Changing a nanobody against a Brachyspira DUF3343 protein

The starting design is a nanobody that sits against helices and adjoining loops of a DUF3343 domain-containing protein from Brachyspira. Nothing here is measured in a lab: the structures are predictions, and each effect is judged by computation.

The target sequence, possibly one domain of the protein: MIKIINKGLKRFYMIEKNEKRLIITFNTTTDVLRAEKVFKENNILGKIISIPSEISAGCGLTWESKIELREVLIKILKENNIEYDNIYEINK

The starting nanobody: DVQLVESGGGLVQPGGSLRLSCAASESIVSTYSMAWYRQGPGEQRELVAVILIGGSLWYADSVKGRFTISRDNAKNMVYLLMSNLRPEDTAVYYCNRLLGEPWGQGTQVTVSS

Backbone model:
Amino acid sequence: MIKIINKGLKRFYMIEKNEKRLIITFNTTTDVLRAEKVFKENNILGKIISIPSEISAGCGLTWESKIELREVLIKILKENNIEYDNIYEINK
Amino acid sequence: DVQLVESGGGLVQPGGSLRLSCAASESIVSTYSMAWYRQGPGEQRELVAVILIGGSLWYADSVKGRFTISRDNAKNMVYLLMSNLRPEDTAVYYCNRLLGEPWGQGTQVTVSS
């Protein structure tokens, strides 16, 4: 559920905003840390988070960022020989 | 504050070419991955081309083989060479850091038969 925000105007009502986020899972903690390093070297906006409960009840670290980065992040991972597990899009 | 000034847009016939330029008010072109975006009539802004810090290039499938992104770090400039333009390329084009803000005014490209 997404509500439109007028750009350039201050918002006078609370607007509830659902945005899809890109989640990349990895097979090892080493791989997620390697991914974070190369992403940050390219100033990719995003962060490591605990694996969302929508994906798994277990423990683990994943990369989270905006969905429009999907293809760019895949390119970076491939160029750096970093294997990932899966890519998910979830609502936050 | 970062200011971005896009230029080089215009009216062109299908099959034509244009070169867009982007001037940044600060030395960001050498220190960030830079991108061109476009927003067509009634469309959401979409990512078109990216030049990563290390020089690797990414292009949306819709423009692959027709568009070329480049940059001049010394002049703090980013360029988009567009060739073999099609009506569906009609949009306002913006440059920025990858997923950066704020946005410039953009430059209008109109491809009309």
């Amino acid at each position: 559920m997404i509500k439109i925000i007028n750009k350039g105007l201050k918002r006078f009502y609370m607007i509830e905003k659902n945005e899809k986020r890109l989640i990349i899972t990895f097979n090892t903690t080493t791989d997620v840390l390697r991914a974070e390093k190369v992403f940050k070297e390219n100033n990719i906006l995003g962060k490591i988070i605990s694996i969302p409960s929508e994906i798994s009840a277990g423990c683990g670290l994943t990369w989270e960022s905006k969905i429009e980065l999907r293809e760019v992040l895949i390119k970076i991972l491939k160029e750096n020989n970093i294997e990932y597990d899966n890519i998910y899009e979830i609502n936050k | 504050d970062v200011q971005l000034v896009e230029s080089g847009g215009g009216l062109v016939q299908p099959g034509g070419s244009l070169r867009l330029s982007c001037a940044a008010s600060e030395s960001i072109v050498s220190t960030y991955s830079m991108a061109w975006y476009r927003q067509g009539p009634g469309e959401q802004r979409e990512l078109v081309a990216v030049i990563l810090i290390g020089g690797s290039l990414w292009y949306a499938d819709s423009v692959k083989g027709r568009f070329t992104i480049s940059r001049d770090n010394a002049k703090n400039m980013v360029y988009l060479l567009m060739s073999n333009l099609r009506p569906e390329d009609t949009a306002v084009y913006y440059c920025n850091r990858l997923l950066g803000e704020p946005w410039g005014q953009g430059t209008q490209v109109t491809v009309s038969s």

Numbering is sequential along each chain, without an antibody numbering scheme. The nanobody's CDR1 loop meets target N42 and N43. CDR2 reaches from N42 across the helix carrying E71, V72, K75, I76 and E79, while CDR3 rests against K66 and L69. Every mutation is in the nanobody, and each variant is built from and compared with the parent sequence, the best design so far.

1. In CDR1, Y32 rests against target N43, and S33 hydrogen-bonds to the backbone of target N42. What happens with Y32F and S33G? The variant ranks worse, and its position on the target is uncertain. Both mutations remove a hydroxyl, and losing the serine's bond is a plausible cost, though the two effects cannot be separated.

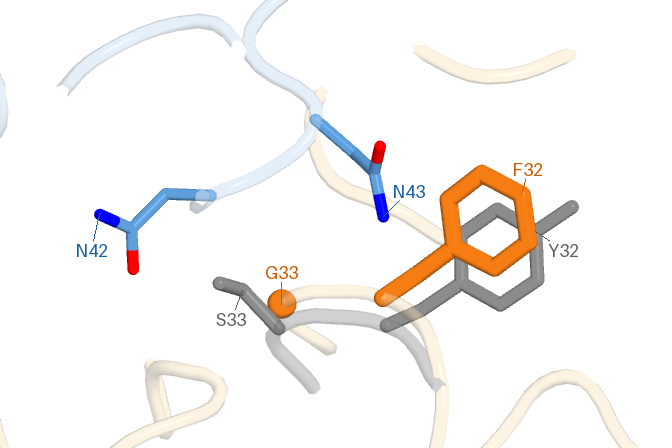
Y32F and S33G near target N42 and N43, with old side chains gray, new ones orange and target residues blue. Dashes in these pictures mark polar contacts in a single prediction; some don't hold up in repeat predictions, and the text doesn't count them.

2. L99 in CDR3 lies against target K66 and L69. How does L99M compare? Computed binding goes up, and L99M enters the parent sequence. Methionine keeps both contacts and adds target E68, probably because its longer, flexible side chain reaches farther along the surface.

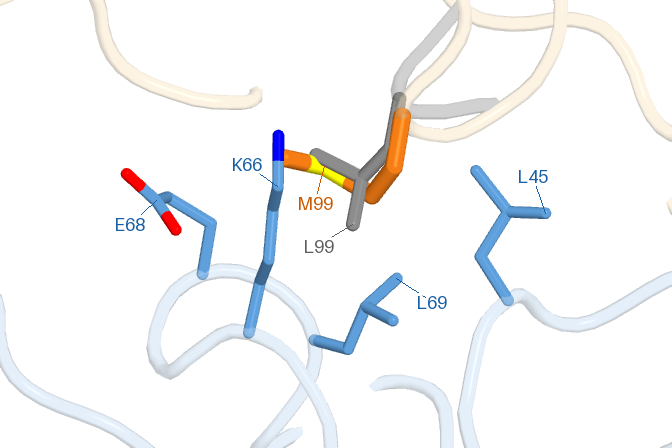
L99M with target L45, K66, E68 and L69.

3. S33 bonds to the target's N42 backbone, and S56 in CDR2 bonds to target E79. What do S33N and S56N do together? They are computed to be strongly unfavorable, with no reliable placement of the nanobody. Asparagine can also hydrogen-bond, but its extra length may spoil the geometry at either site.

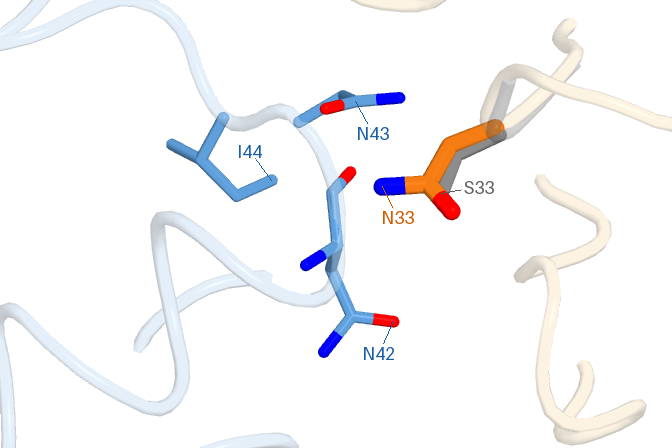
S33N, overlaid on the parent's pose, with target N42, N43 and I44.

4. What if S33D alone replaces the serine that bonds to target N42? The variant ranks far worse and has no dependable binding arrangement. If the serine donates its hydrogen to a backbone carbonyl, a negatively charged aspartate would be unable to take over.

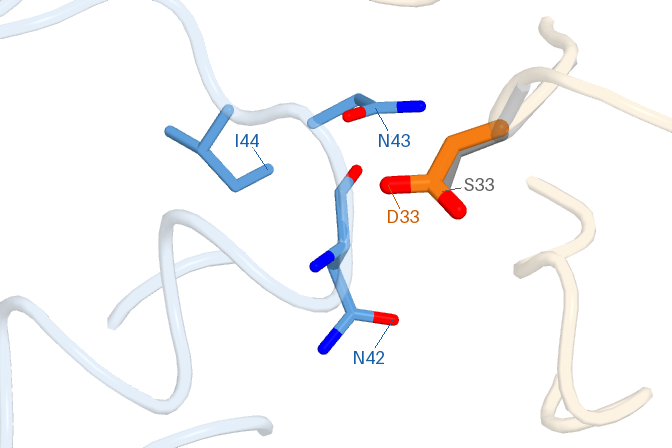
S33D, overlaid on the parent's pose, beside target N42, N43 and I44.

5. L52 in CDR2 nestles against target I76. What does L52S change? Computed binding goes down sharply, and the docking becomes uncertain. A small polar serine probably leaves the hydrophobic I76 poorly covered.

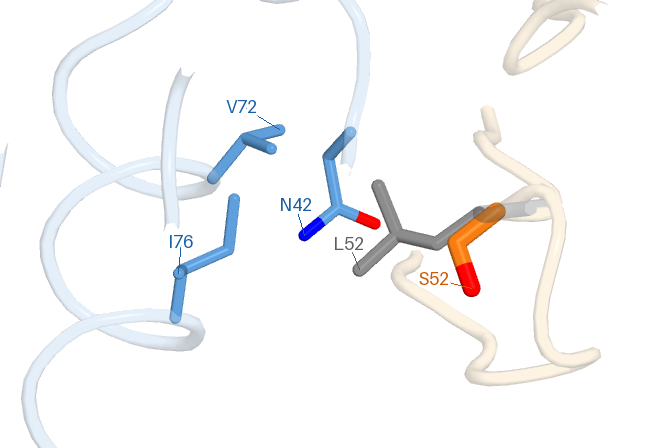
L52S, overlaid on the parent's pose, with target N42, V72 and I76.

6. Alongside the contact between L52 and target I76, the nanobody's W58 spreads over target E71, V72 and K75. How do L52F and W58F fare? The variant is predicted to bind much more weakly, without a trustworthy pose. Both sites stay hydrophobic, so shape may matter: one side chain grows and the other shrinks, and either could be responsible.

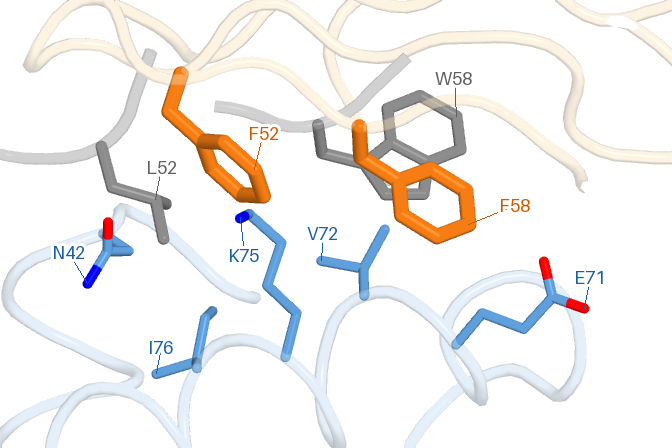
W58F and L52F with target N42, E71, V72, K75 and I76.

7. I53 in CDR2 leans on target N42, while M99 touches target K66, E68 and L69. What follows from I53S and M99L? The pair is expected to hurt. S53 forms a hydrogen bond to the backbone of target E41, but L99 gives up E68. Since leucine already ranked below methionine here, the reversal may explain the drop, leaving the serine's own effect unclear.

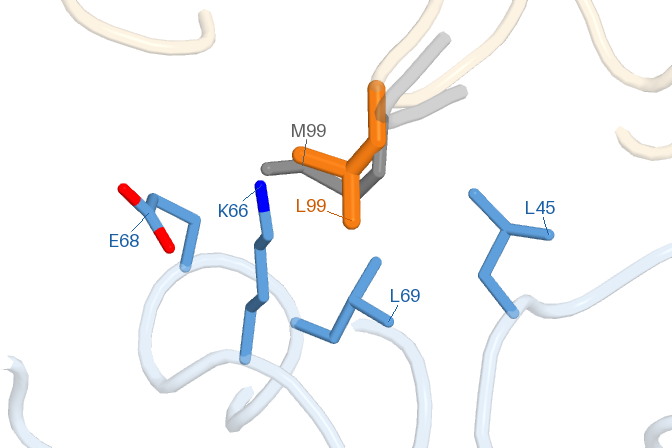
M99L with target L45, K66, E68 and L69.

8. G54 in CDR2 only grazes target N42, and S56 bonds to target E79. What about G54P with S56R? This combination ranks far worse, and the complex cannot be modelled with confidence. Arginine could in principle pair with E79, but target K75 is also nearby, and proline may distort the loop.

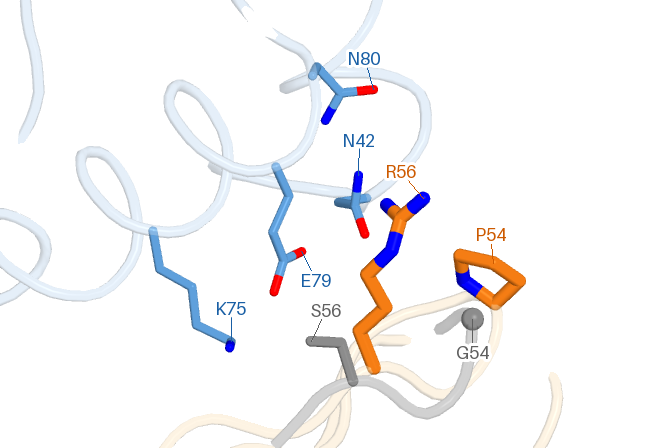
S56R and G54P with target N42, K75, E79 and N80.

9. What does L52M make of the leucine's contact with target I76? It is computed to be very unfavorable, and no convincing pose emerges. With both serine and methionine ranking poorly on their own, this site seems to need leucine's branched shape as well as its hydrophobicity.

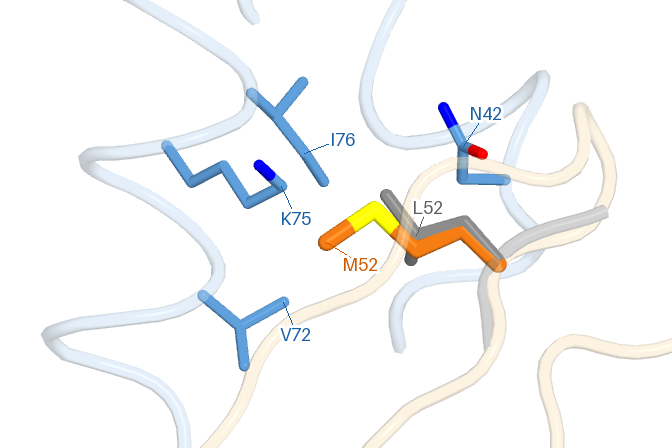
L52M, overlaid on the parent's pose, with target N42, V72, K75 and I76.

10. Y32 rests against target N43, and S56 bonds to target E79. How do Y32N and S56M play out? The variant is predicted to bind more tightly and becomes the parent sequence. N32 hydrogen-bonds to N43, and M56 lies across target K75, I76 and E79. Nanobody L52 gains contact with target N42, while L57 loses its backbone bond to K75. A polar partner for N43 and broader cover of the helix may both contribute, but neither is tested alone.

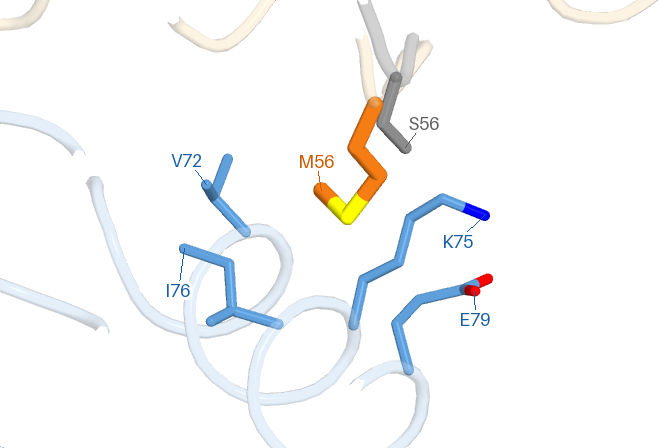
S56M with target V72, K75, I76 and E79.

11. In this parent sequence, S33 still bonds to the target's N42 backbone. What is the effect of S33M? Computed binding falls steeply, leaving the nanobody without a well-defined position. Methionine lacks the hydroxyl and needs more room, which fits the idea of a snug site suited to serine.

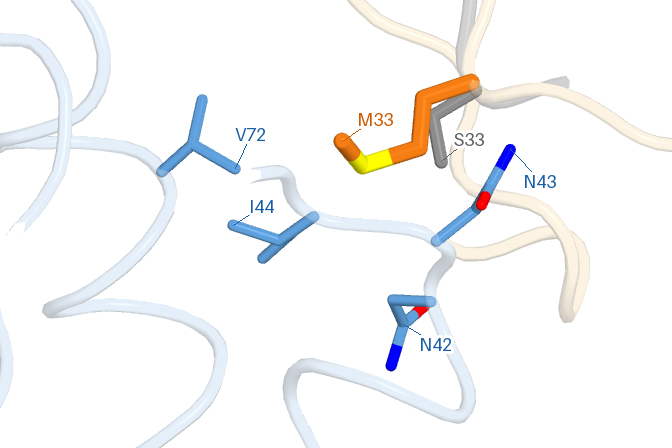
S33M with target N42, N43, I44 and V72.

12. In CDR2, G54 brushes target N42, and L57 makes only slight contact with target K75. Where do G54E and L57W lead? The variant ranks far worse. E54 touches N42 and bonds to it through its own backbone, and the W57 backbone bonds to K75. However, E54 also sits near target E41, and repulsion between the two acids may outweigh those gains. The tryptophan's share is unknown.

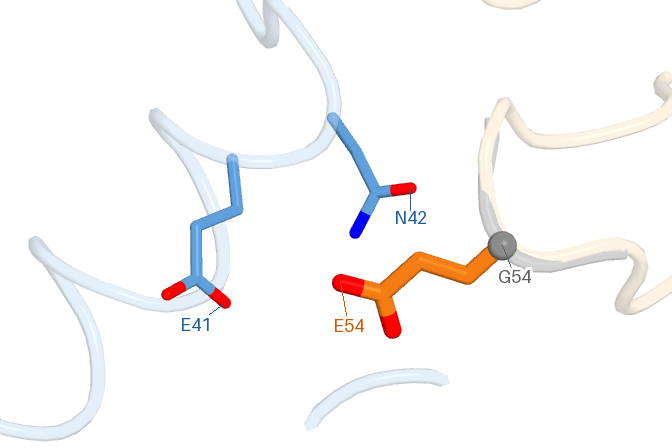
G54E with target E41 and N42.

13. G54 has that same faint contact with target N42, and G100 in CDR3 has no steady partner. What comes of G54A and G100M? Together they are expected to help, and both join the parent sequence. The A54 backbone bonds to N42, the L57 backbone regains its bond to target K75, and M100 just grazes target N43. Alanine may steady the loop without adding charge or much bulk, although methionine could share the credit.

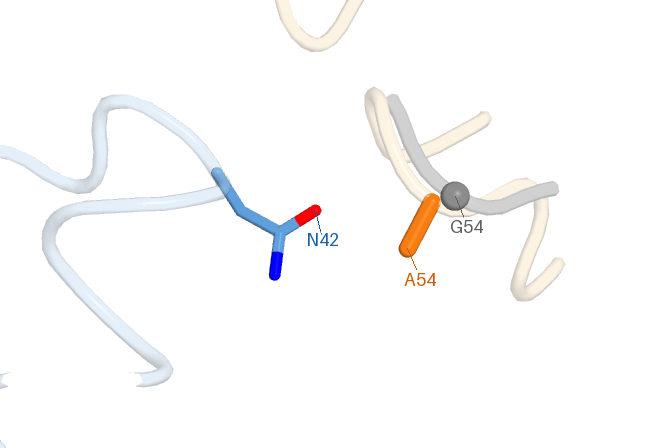
G54A beside target N42.

14. L52 now touches target N42 and I76, while I53 contacts N42 and N43 and bonds to N42 through its backbone. What happens with L52P and I53V? The variant is predicted to bind far more weakly, and its placement is unreliable. Proline may bend CDR2 out of register while removing the leucine's contacts, and valine offers less surface than isoleucine.

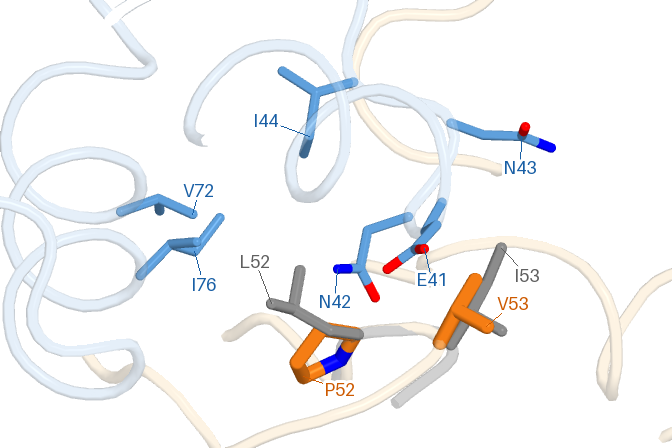
L52P and I53V, overlaid on the parent's pose, with target E41, N42, N43, I44, V72 and I76.

15. The A54 backbone bonds to target N42, and L98 in CDR3 meets target L69. How does the design respond to A54Y and L98W? It ranks much worse, with no credible docking. Either large aromatic side chain could crowd the interface, and the pair does not reveal which.

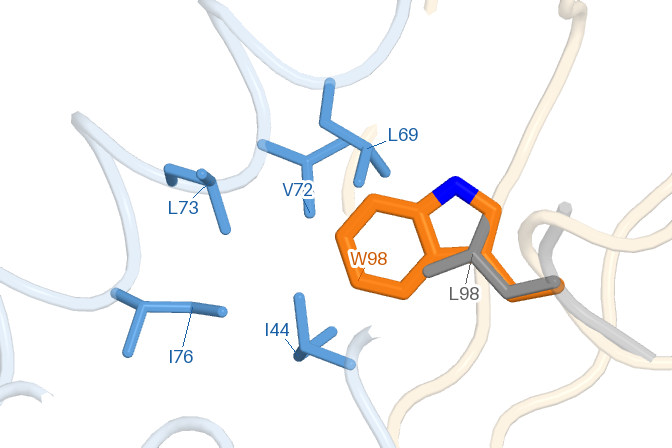
L98W, overlaid on the parent's pose, with target I44, L69, V72, L73 and I76.

16. In CDR1, the backbone of T31 bonds to target N43, and S33 bonds to the N42 backbone. What do T31H and S33L bring? They are computed to be highly unfavorable, and the pose is unresolved. Leucine cannot make the serine's bond, which could be enough to explain the result, so little can be concluded about histidine.

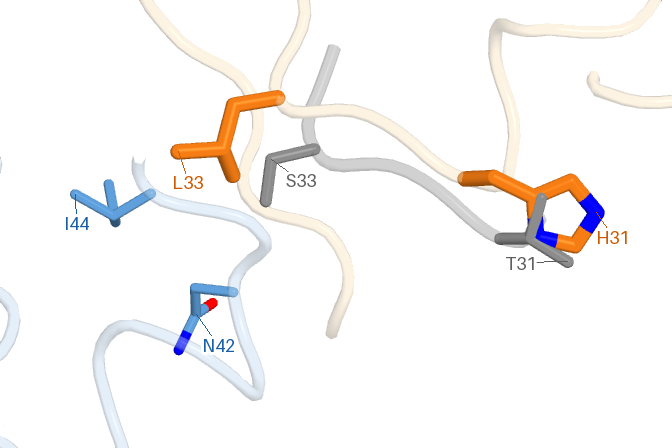
S33L and T31H with target N42 and I44.

17. N32 hydrogen-bonds to target N43. What does N32R do there? Computed binding drops a long way. Arginine still lies against N43, but the hydrogen bond is gone, suggesting that a long, charged side chain fits less well than a short amide.

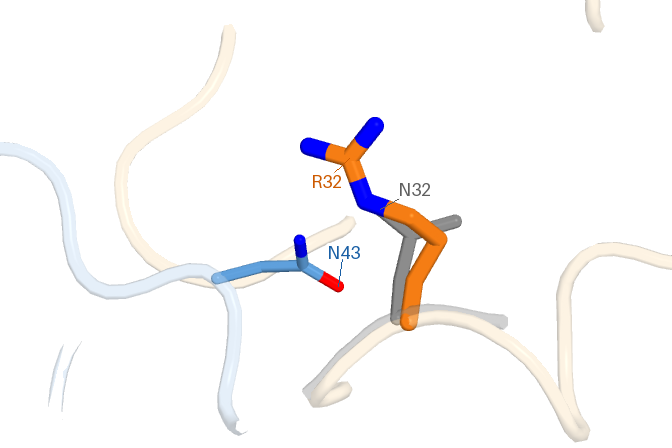
N32R beside target N43.

18. I53 sits against target N42 and N43, with a backbone bond to N42. How does I53F compare? It is expected to hurt greatly. F53 only skims target E41, N42 and N43, and the bond is lost. The rigid ring probably keeps the loop from settling close to the target.

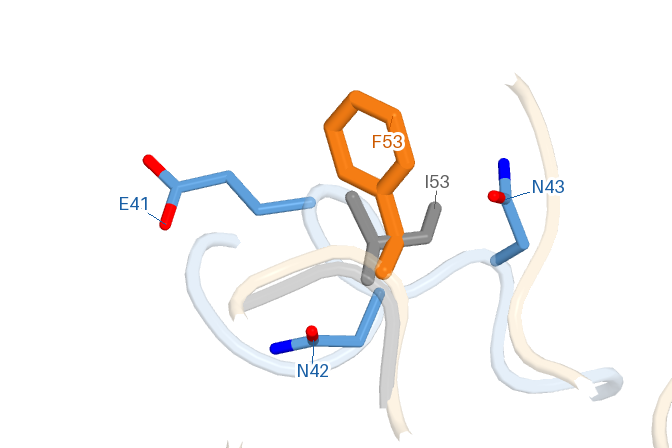
I53F with target E41, N42 and N43.

The best design overall is variant 13, which carries Y32N, G54A, S56M, L99M and G100M. It ranks far better than the start, and its interface is predicted with confidence.

Its sequence: DVQLVESGGGLVQPGGSLRLSCAASESIVSTNSMAWYRQGPGEQRELVAVILIAGMLWYADSVKGRFTISRDNAKNMVYLLMSNLRPEDTAVYYCNRLMMEPWGQGTQVTVSS

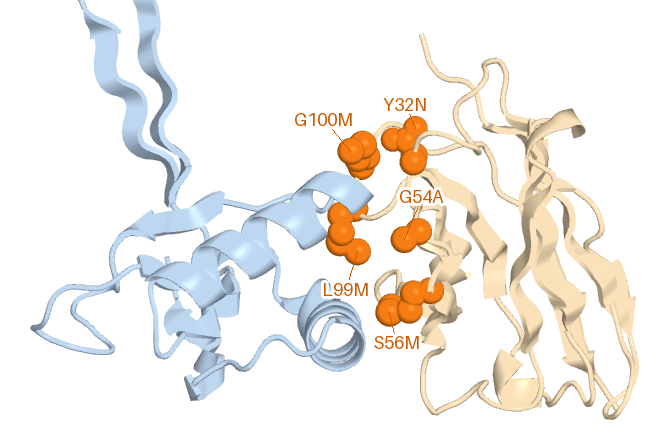
The whole final complex, with the target pale blue, the nanobody pale orange and side chains that differ from the start as orange spheres.

At target N42 and N43, the predictions favor a close hydrogen-bond network, made by the nanobody's short polar N32 and S33 and the backbones of T31, I53 and A54. They favor serine at 33, where every variant with a replacement ranks lower, isoleucine at 53 and a small, neutral side chain at 54.

Along the target's helical surface, they favor well-fitted hydrophobic side chains: L52 against I76, M56 across K75, I76 and E79, W58 over E71, V72 and K75, L98 against L69, and M99 reaching K66, E68 and L69. The evidence is firmest for L52 and M99, since positions 56, 58 and 98 change only alongside others.

The predictions argue against arginine at 32, an aromatic ring at 53 and, less certainly, an acid near target E41, proline in CDR2 or large rings at 54 and 98. The nanobody's framework D61 also remains close to the like-charged target E71, a possible weakness that no variant tests.